The target is a transcriptional regulator with an XRE-family HTH domain from Xanthomonadales, possibly a single domain of the full protein.

Target sequence: MDPSVASPRVNQYERGKHTPDSSTLGKLGQVLNVPIAYFYAEDEDLALVIVAFHRSSAAARRRLIATLPKI

Starting nanobody (VHH), numbered sequentially along the chain: EVQLQASGGGLVQAGGSLRLSCAASGSVRNIYAMAWYRQSPGKERELVAKSLRKIIEYADSVKGRFTISNDAAKNTVDLQMNSLKPEDTAVYYCNAYDASYRGGSSYVVEVWGQGTQVTVSS

Here is the predicted structure of the unmutated complex.
Amino acid sequence: MDPSVASPRVNQYERGKHTPDSSTLGKLGQVLNVPIAYFYAEDEDLALVIVAFHRSSAAARRRLIATLPKI
Amino acid sequence: EVQLQASGGGLVQAGGSLRLSCAASGSVRNIYAMAWYRQSPGKERELVAKSLRKIIEYADSVKGRFTISNDAAKNTVDLQMNSLKPEDTAVYYCNAYDASYRGGSSYVVEVWGQGTQVTVSS
Repeated sequence: MDPSVASPRVNQYERGKHTPDSSTLGKLGQVLNVPIAYFYAEDEDLALVIVAFHRSSAAARRRLIATLPKI
Repeated sequence: EVQLQASGGGLVQAGGSLRLSCAASGSVRNIYAMAWYRQSPGKERELVAKSLRKIIEYADSVKGRFTISNDAAKNTVDLQMNSLKPEDTAVYYCNAYDASYRGGSSYVVEVWGQGTQVTVSS
């Protein structure tokens, strides 16, 4: 990275190119109360669903699963 | 290294509003979350609001009155504080979780900004 080009656009580009190892993502997940799958979900709606499910009670999870299409 | 600068504090009467801003600068790379905390004298620092992509969390004491928002163009996260009460009086700190690389390994970095004083008078 060129120090003379320190701008938000350059940092956003690099942010999309680097993924920490699974140990680091595990620690981030514990601190942020998100499962590791959240970090790999590029779709914003999928990321939201992953976290919502993770934080839901067992009963709420069962209700959600019951509504999913058969695969 | 990422640095955070909090600003926008001040003195305001109860019922009033303030807007705090947290600006990120330096080697901004993979910020995974940004948050506002506050600390009143003699008390522990407490979470006020946290933003992770579209996931926003508020402390119960501020729900409906405070709104956290991001401005990617300015690399800032703001906290709009409405209907302020004397118990909102505190030093407000912004915080960010990032990940960095050193020696071929990655690690979690927690960064704190300097505080900005908010004082709400009766």

All structures and binding effects described here are computed predictions, not measurements.

The first step combines p.Leu52Val in the binder's CDR2 with p.Tyr101Val in CDR3. This variant is predicted to bind less strongly than the baseline, which is still the starting design. Leu52 rests against target Leu32, and Tyr101 against target His18. With both shortened, no reliable complex emerges, so neither change can be singled out.

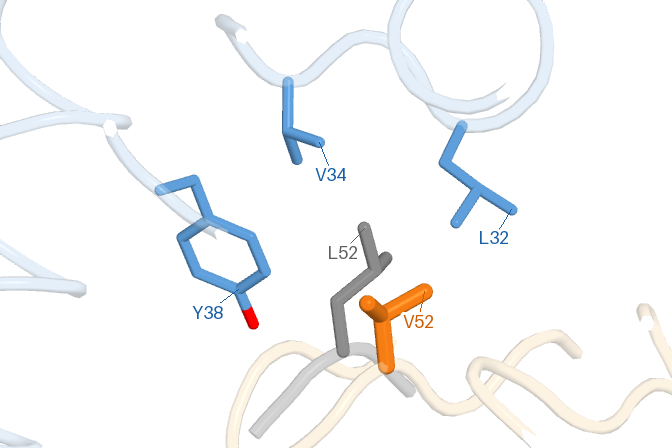
The p.Leu52Val site beside target Leu32, Val34 and Tyr38, with the old side chain in gray, the new one in orange and target residues in blue. Each close-up shows one of several predicted models, with close polar atoms joined by dashes; the description keeps to bonds found in a majority of the models.

The CDR3 change p.Ser100Gly is a predicted gain for binding and becomes the baseline. Ser100 has no consistent partner, and glycine only grazes target His18 and Pro20, but the binder shifts. Its Tyr101 forms a backbone-to-backbone hydrogen bond with His18, Tyr97 reaches target Leu28, and Val108 meets target Thr24, while the backbone of Ser106 loses its bond to Thr24. Glycine's flexibility probably helps the neighboring residues settle.

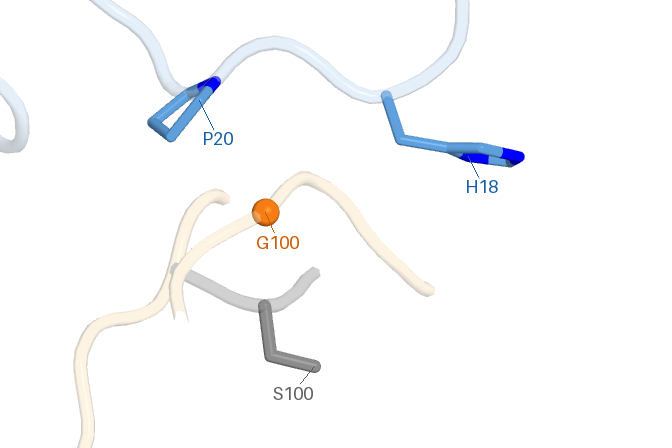
The p.Ser100Gly site with target His18 and Pro20.

With p.Arg29Ser in CDR1 and p.Ala99Gly in CDR3, predicted binding improves, and both are carried forward. Arg29 gives up contact with target Pro8 and a salt bridge to Glu14, and serine replaces neither. Position 99 stays at the fringe, brushing target His18 and Pro20 instead of Pro20 and Leu28. In the adjusted pose, binder Asn30 hydrogen-bonds to the His18 backbone. The salt bridge appears dispensable, although the credit cannot be divided between the changes.

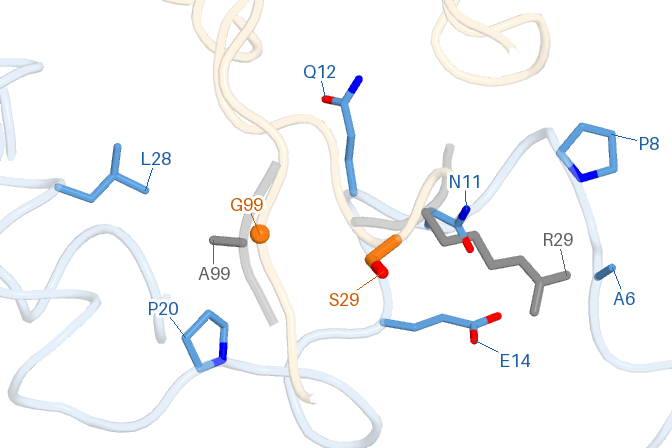
The p.Arg29Ser and p.Ala99Gly sites with target Pro8, Glu14, Pro20 and Leu28.

The expectation for p.Val108Ile in CDR3 is that it leaves binding about unchanged. Both side chains lie against target Thr24 and Leu28, so the extra carbon seems to fit without finding a new partner. The baseline keeps valine.

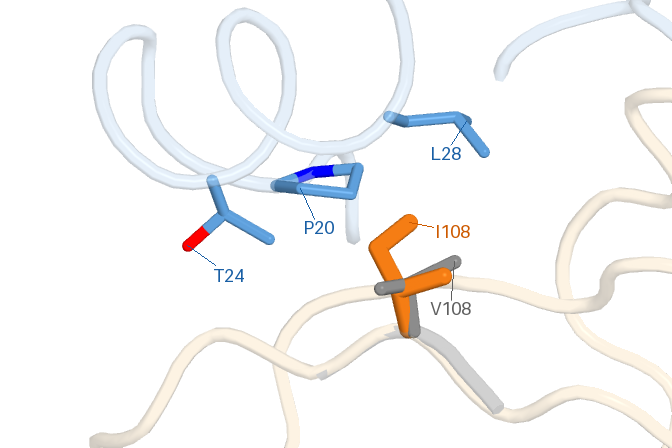
The p.Val108Ile site with target Pro20, Thr24 and Leu28.

When p.Leu52Tyr is introduced, the modelled complex is weaker, and the change is dropped. Tyrosine hydrogen-bonds to target Arg55 but abandons leucine's contact with Leu32. As the binder moves, its Tyr97 also leaves Leu32, its Ile55 leaves target Tyr38, and its Ser106 trades a bond to target Asp21 for one to Thr24. The new polar contacts apparently do not repay the lost hydrophobic packing.

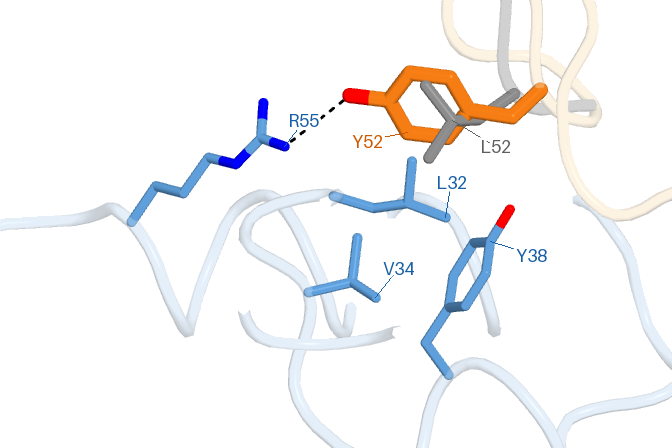
The p.Leu52Tyr site with target Leu32, Val34, Tyr38 and Arg55.

If the binder acquires p.Ile55Val in CDR2 and p.Gly100Leu, the complex is expected to be less stable, so the baseline stands. Valine keeps isoleucine's contact with target Val51 but not with Tyr38, and Leu100 finds no lasting partner. The pose moves, breaking the hydrogen bonds from binder Asn30 to target His18 and from binder Ser106 to target Asp21. Bulk at position 100 may be unsettling the loop.

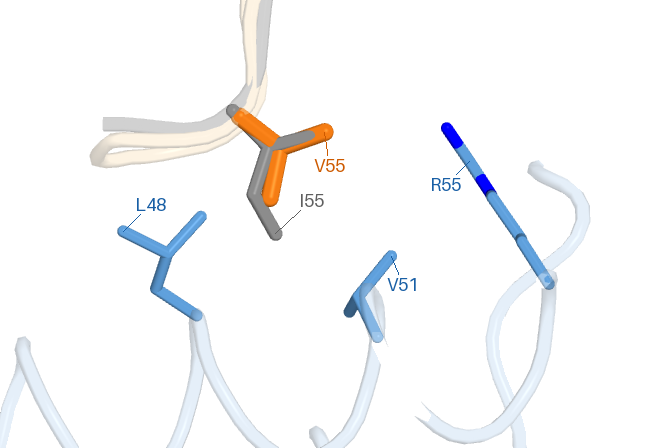
The p.Ile55Val site with target Leu48, Val51 and Arg55, the old binder overlaid on the new pose.

The variant with p.Ile55Leu and p.Gly100Asp is predicted to bind far less strongly than the baseline and is set aside. Leu55 holds target Val51 and exchanges Tyr38 for Leu48, while Asp100 only skims target His18 and Pro20. Binder Leu52 gains contacts with Tyr38 and Ser106 bonds to target Thr24, but Asn30 loses His18. These exchanges hardly explain so large a drop, though an unpaired charge at position 100 could contribute.

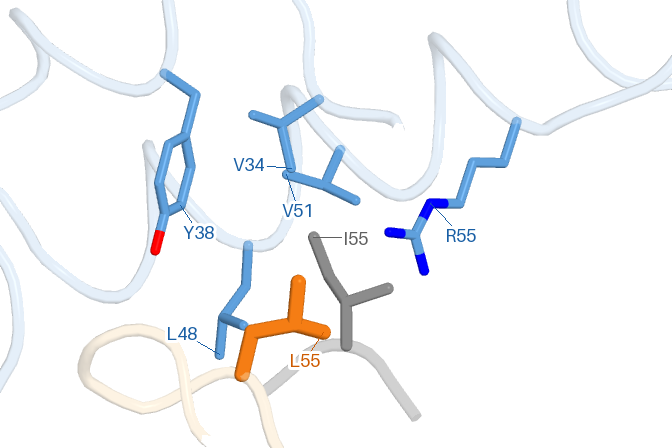
The p.Ile55Leu site with target Val34, Tyr38, Leu48, Val51 and Arg55.

The CDR3 pair p.Tyr97Phe and p.Gly100Ser is a computed loss for binding and is not kept. Phenylalanine covers target Leu28, Val31 and Leu32 just as tyrosine does, and the restored serine again lacks a steady partner. Binder Asn30 releases the target His18 backbone, and Ser106 moves there from target Asp21. Since serine alone ranks below glycine in the earlier comparison, it is the likelier cause.

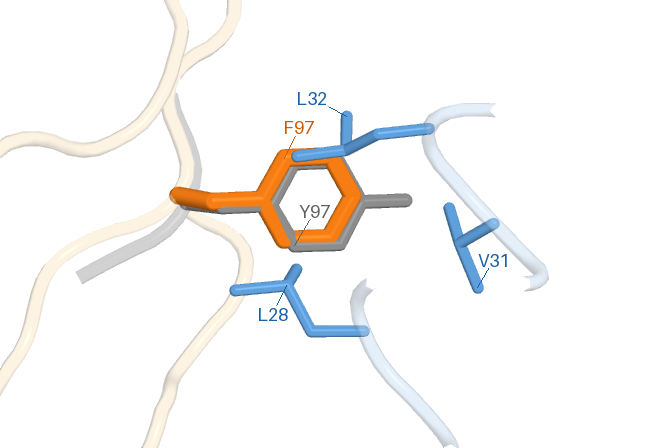
The p.Tyr97Phe site with target Leu28, Val31 and Leu32.

With p.Gly100Thr and p.Tyr107Arg, both in CDR3, predicted binding deteriorates, and the baseline remains. Old and new residues alike make only glancing contact, position 100 with target His18 and Pro20, and position 107 with target Pro20 and Thr24. The binder shifts, however, and its Ser106 loses a hydrogen bond to target Asp21. The cost may lie in the shape of the loop.

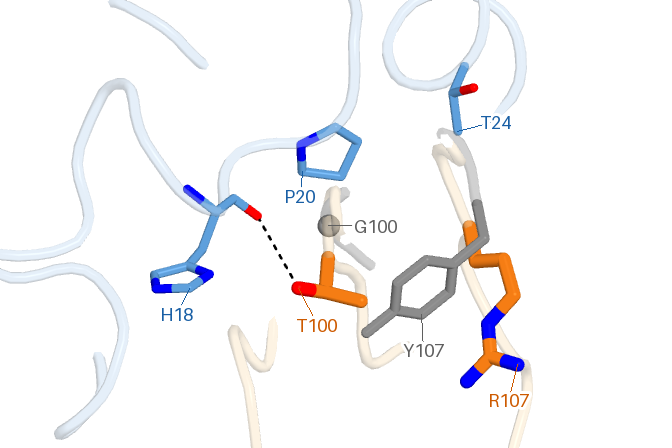
The p.Gly100Thr and p.Tyr107Arg sites with target His18, Pro20 and Thr24.

The forecast for p.Leu52Ile with the CDR3 change p.Ser106Arg is that they greatly weaken binding, and both are discarded. Ser106 sits against target Pro20, Asp21 and Thr24, bonding to the side chain and backbone of Asp21. The variant docks differently: Arg106 lies against target Leu25, Phe39 and Tyr40, bonds to the Phe39 backbone and forms a salt bridge with Glu42. Ile52 adds target Val34 and Tyr38 to Leu32. These contacts evidently fail to make up for the original arrangement.

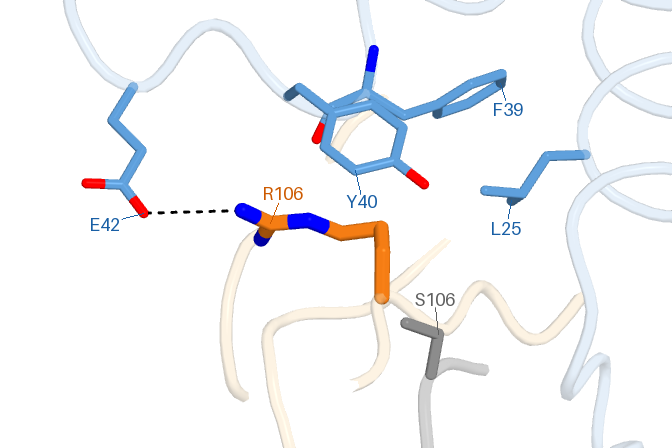
The p.Ser106Arg site with target Leu25, Phe39, Tyr40 and Glu42, the old binder overlaid on the new pose.

When p.Leu52Ile is paired with p.Ser106Tyr, the modelled complex is much weaker, and the baseline is retained. Ile52 touches target Leu32 and Tyr38 and bonds to Tyr38 through its backbone. Tyr106 leans on target Thr19, Pro20 and Asp21 without serine's hydrogen bonds, and binder Lys54 loses its salt bridge to target Asp45. Position 106 seems to suit a small hydroxyl side chain, but both replacements come with Ile52, which may share the blame.

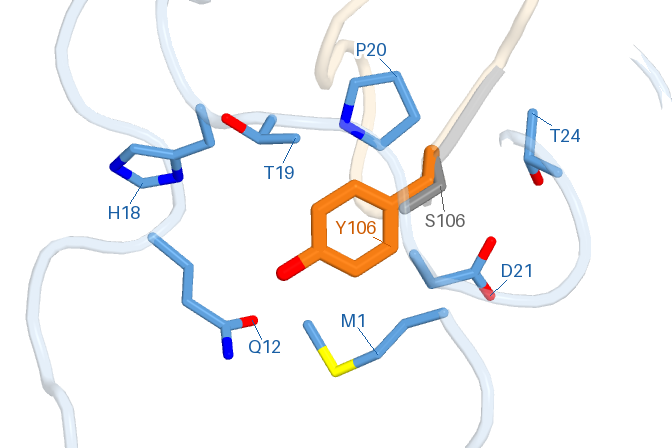
The p.Ser106Tyr site with target Thr19, Pro20, Asp21 and Thr24, the old binder overlaid on the new pose.

Should the binder acquire p.Tyr32Val in CDR1 and p.Tyr107Met, the complex is expected to be far less stable, so neither is adopted. No trustworthy pose is found. In the baseline, Tyr32 lies against target Leu28 and Phe39, whereas Tyr107 merely brushes target Pro20 and Thr24. Removing the ring at position 32 plausibly leaves a gap over that hydrophobic surface.

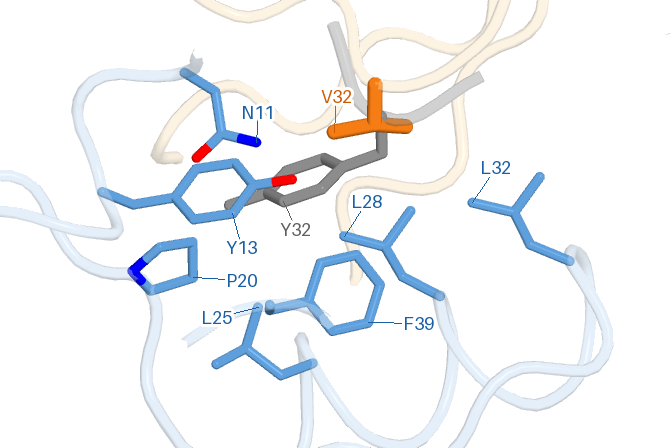
The p.Tyr32Val site with target Pro20, Leu25, Leu28 and Phe39.

The CDR1 variant with p.Asn30Leu and p.Ile31Ser is predicted to bind far more weakly than the baseline and is not taken further. Its placement on the target is uncertain. Leucine's side chain cannot reproduce the hydrogen bond from Asn30 to the target His18 backbone. Ile31 has no regular target contact, but might support the loop from within.

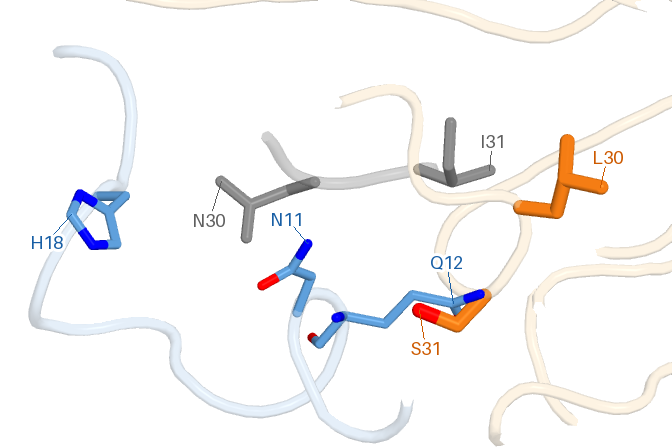
The p.Asn30Leu and p.Ile31Ser sites with target Asn11, Gln12 and His18, the variant overlaid on the earlier design's pose.

Together, p.Leu52Lys and p.Gly100Tyr are a large predicted loss for binding and are rejected. With no dependable pose, the reasons can only be inferred. Lysine puts a charge where leucine meets the nonpolar target Leu32, and tyrosine puts a large ring where glycine passes target His18 and Pro20.

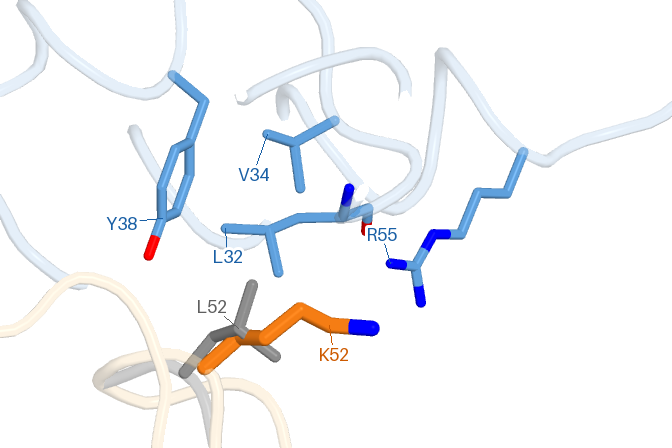
The p.Leu52Lys site with target Leu32, Val34, Tyr38 and Arg55, the variant overlaid on the earlier design's pose.

With p.Ile31Asn in CDR1 and p.Lys54Glu in CDR2, predicted binding deteriorates sharply, and the baseline holds. This variant also yields no credible complex. Lys54 lies along target Glu44 and pairs with Asp45, so glutamate would probably be repelled. Replacing Ile31 removes no steady target contact, though a polar residue there could disturb CDR1.

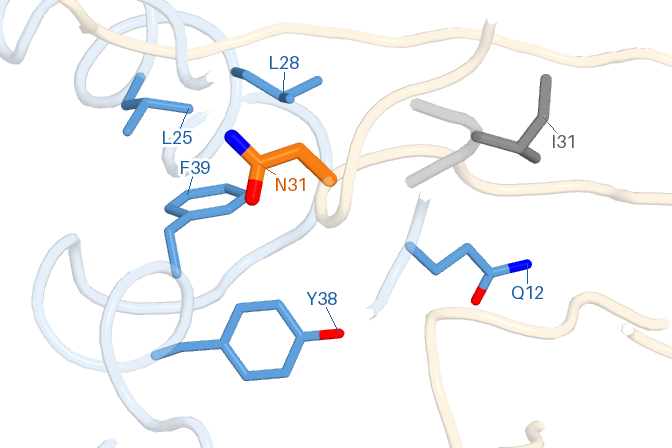
The p.Ile31Asn site with target Gln12, Leu25, Leu28, Tyr38 and Phe39, the variant overlaid on the earlier design's pose.

The prediction for p.Ile55Val with p.Tyr101Thr is that they strengthen binding, and the pair enters the baseline. Val55 again keeps target Val51 and lets go of Tyr38, while binder Lys54 gains contact with target Leu48. Tyr101 by now only grazes target His18 and Thr19, whereas threonine nestles against His18 and makes a backbone-to-backbone hydrogen bond with it. That closer fit may explain the gain, though neither change is tested alone. Valine's acceptability here also points to Leu100 as the problem in the earlier pairing.

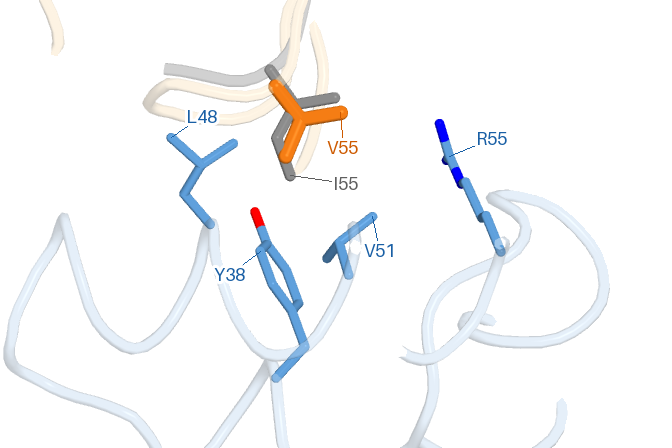
The p.Ile55Val site with target Tyr38, Leu48, Val51 and Arg55.

This design is the best overall, carrying p.Arg29Ser, p.Ile55Val, p.Ala99Gly, p.Ser100Gly and p.Tyr101Thr. It is predicted to bind far better than the starting nanobody, and its interface is modelled with confidence.

Final sequence: EVQLQASGGGLVQAGGSLRLSCAASGSVSNIYAMAWYRQSPGKERELVAKSLRKVIEYADSVKGRFTISNDAAKNTVDLQMNSLKPEDTAVYYCNAYDGGTRGGSSYVVEVWGQGTQVTVSS

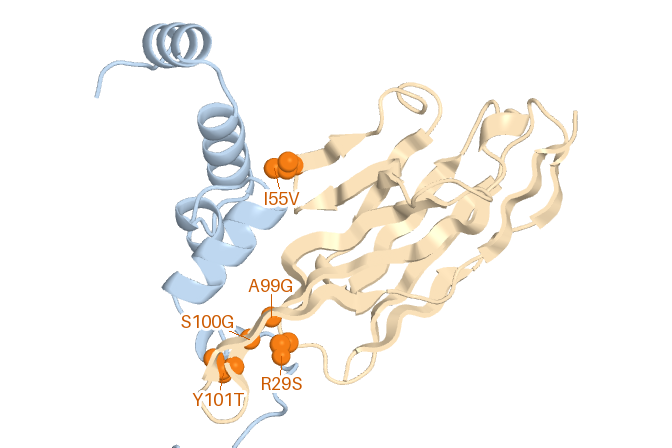
The whole final complex, with the target in pale blue, the binder in pale orange and the side chains that differ from the start as orange spheres.

The predictions favor a binder that covers the target's hydrophobic surface with aromatic and aliphatic side chains. Binder Tyr32 spans target Pro20, Leu25, Leu28 and Phe39, and Tyr97 covers Leu28, Val31 and Leu32. Binder Ala33 and Leu52 also meet Leu32, with leucine the best-supported choice at 52. Valine serves at 55, against target Val51, and either valine or isoleucine at 108, against Thr24 and Leu28.

In CDR2, the favored design complements the target's charges: binder Arg53 pairs with Glu44 and bonds to the backbone of Tyr38 and Ala41, Lys54 pairs with Asp45, and Glu57 pairs with Arg55. Along the target loop around Pro20, the predictions favor small CDR3 residues, with glycine at 100 and possibly 99, threonine at 101 beside His18, and serine at 106 bonding to Asp21.

They argue against a side chain at 100 and tyrosine at 52. On the less certain evidence of paired changes, they also discourage charge at 52, bulk at 106, an acid at 54, loss of the ring at 32 and polar replacements for Ile31. An added hydrogen bond or salt bridge appears to be worth little when it displaces the contacts already holding the binder in place.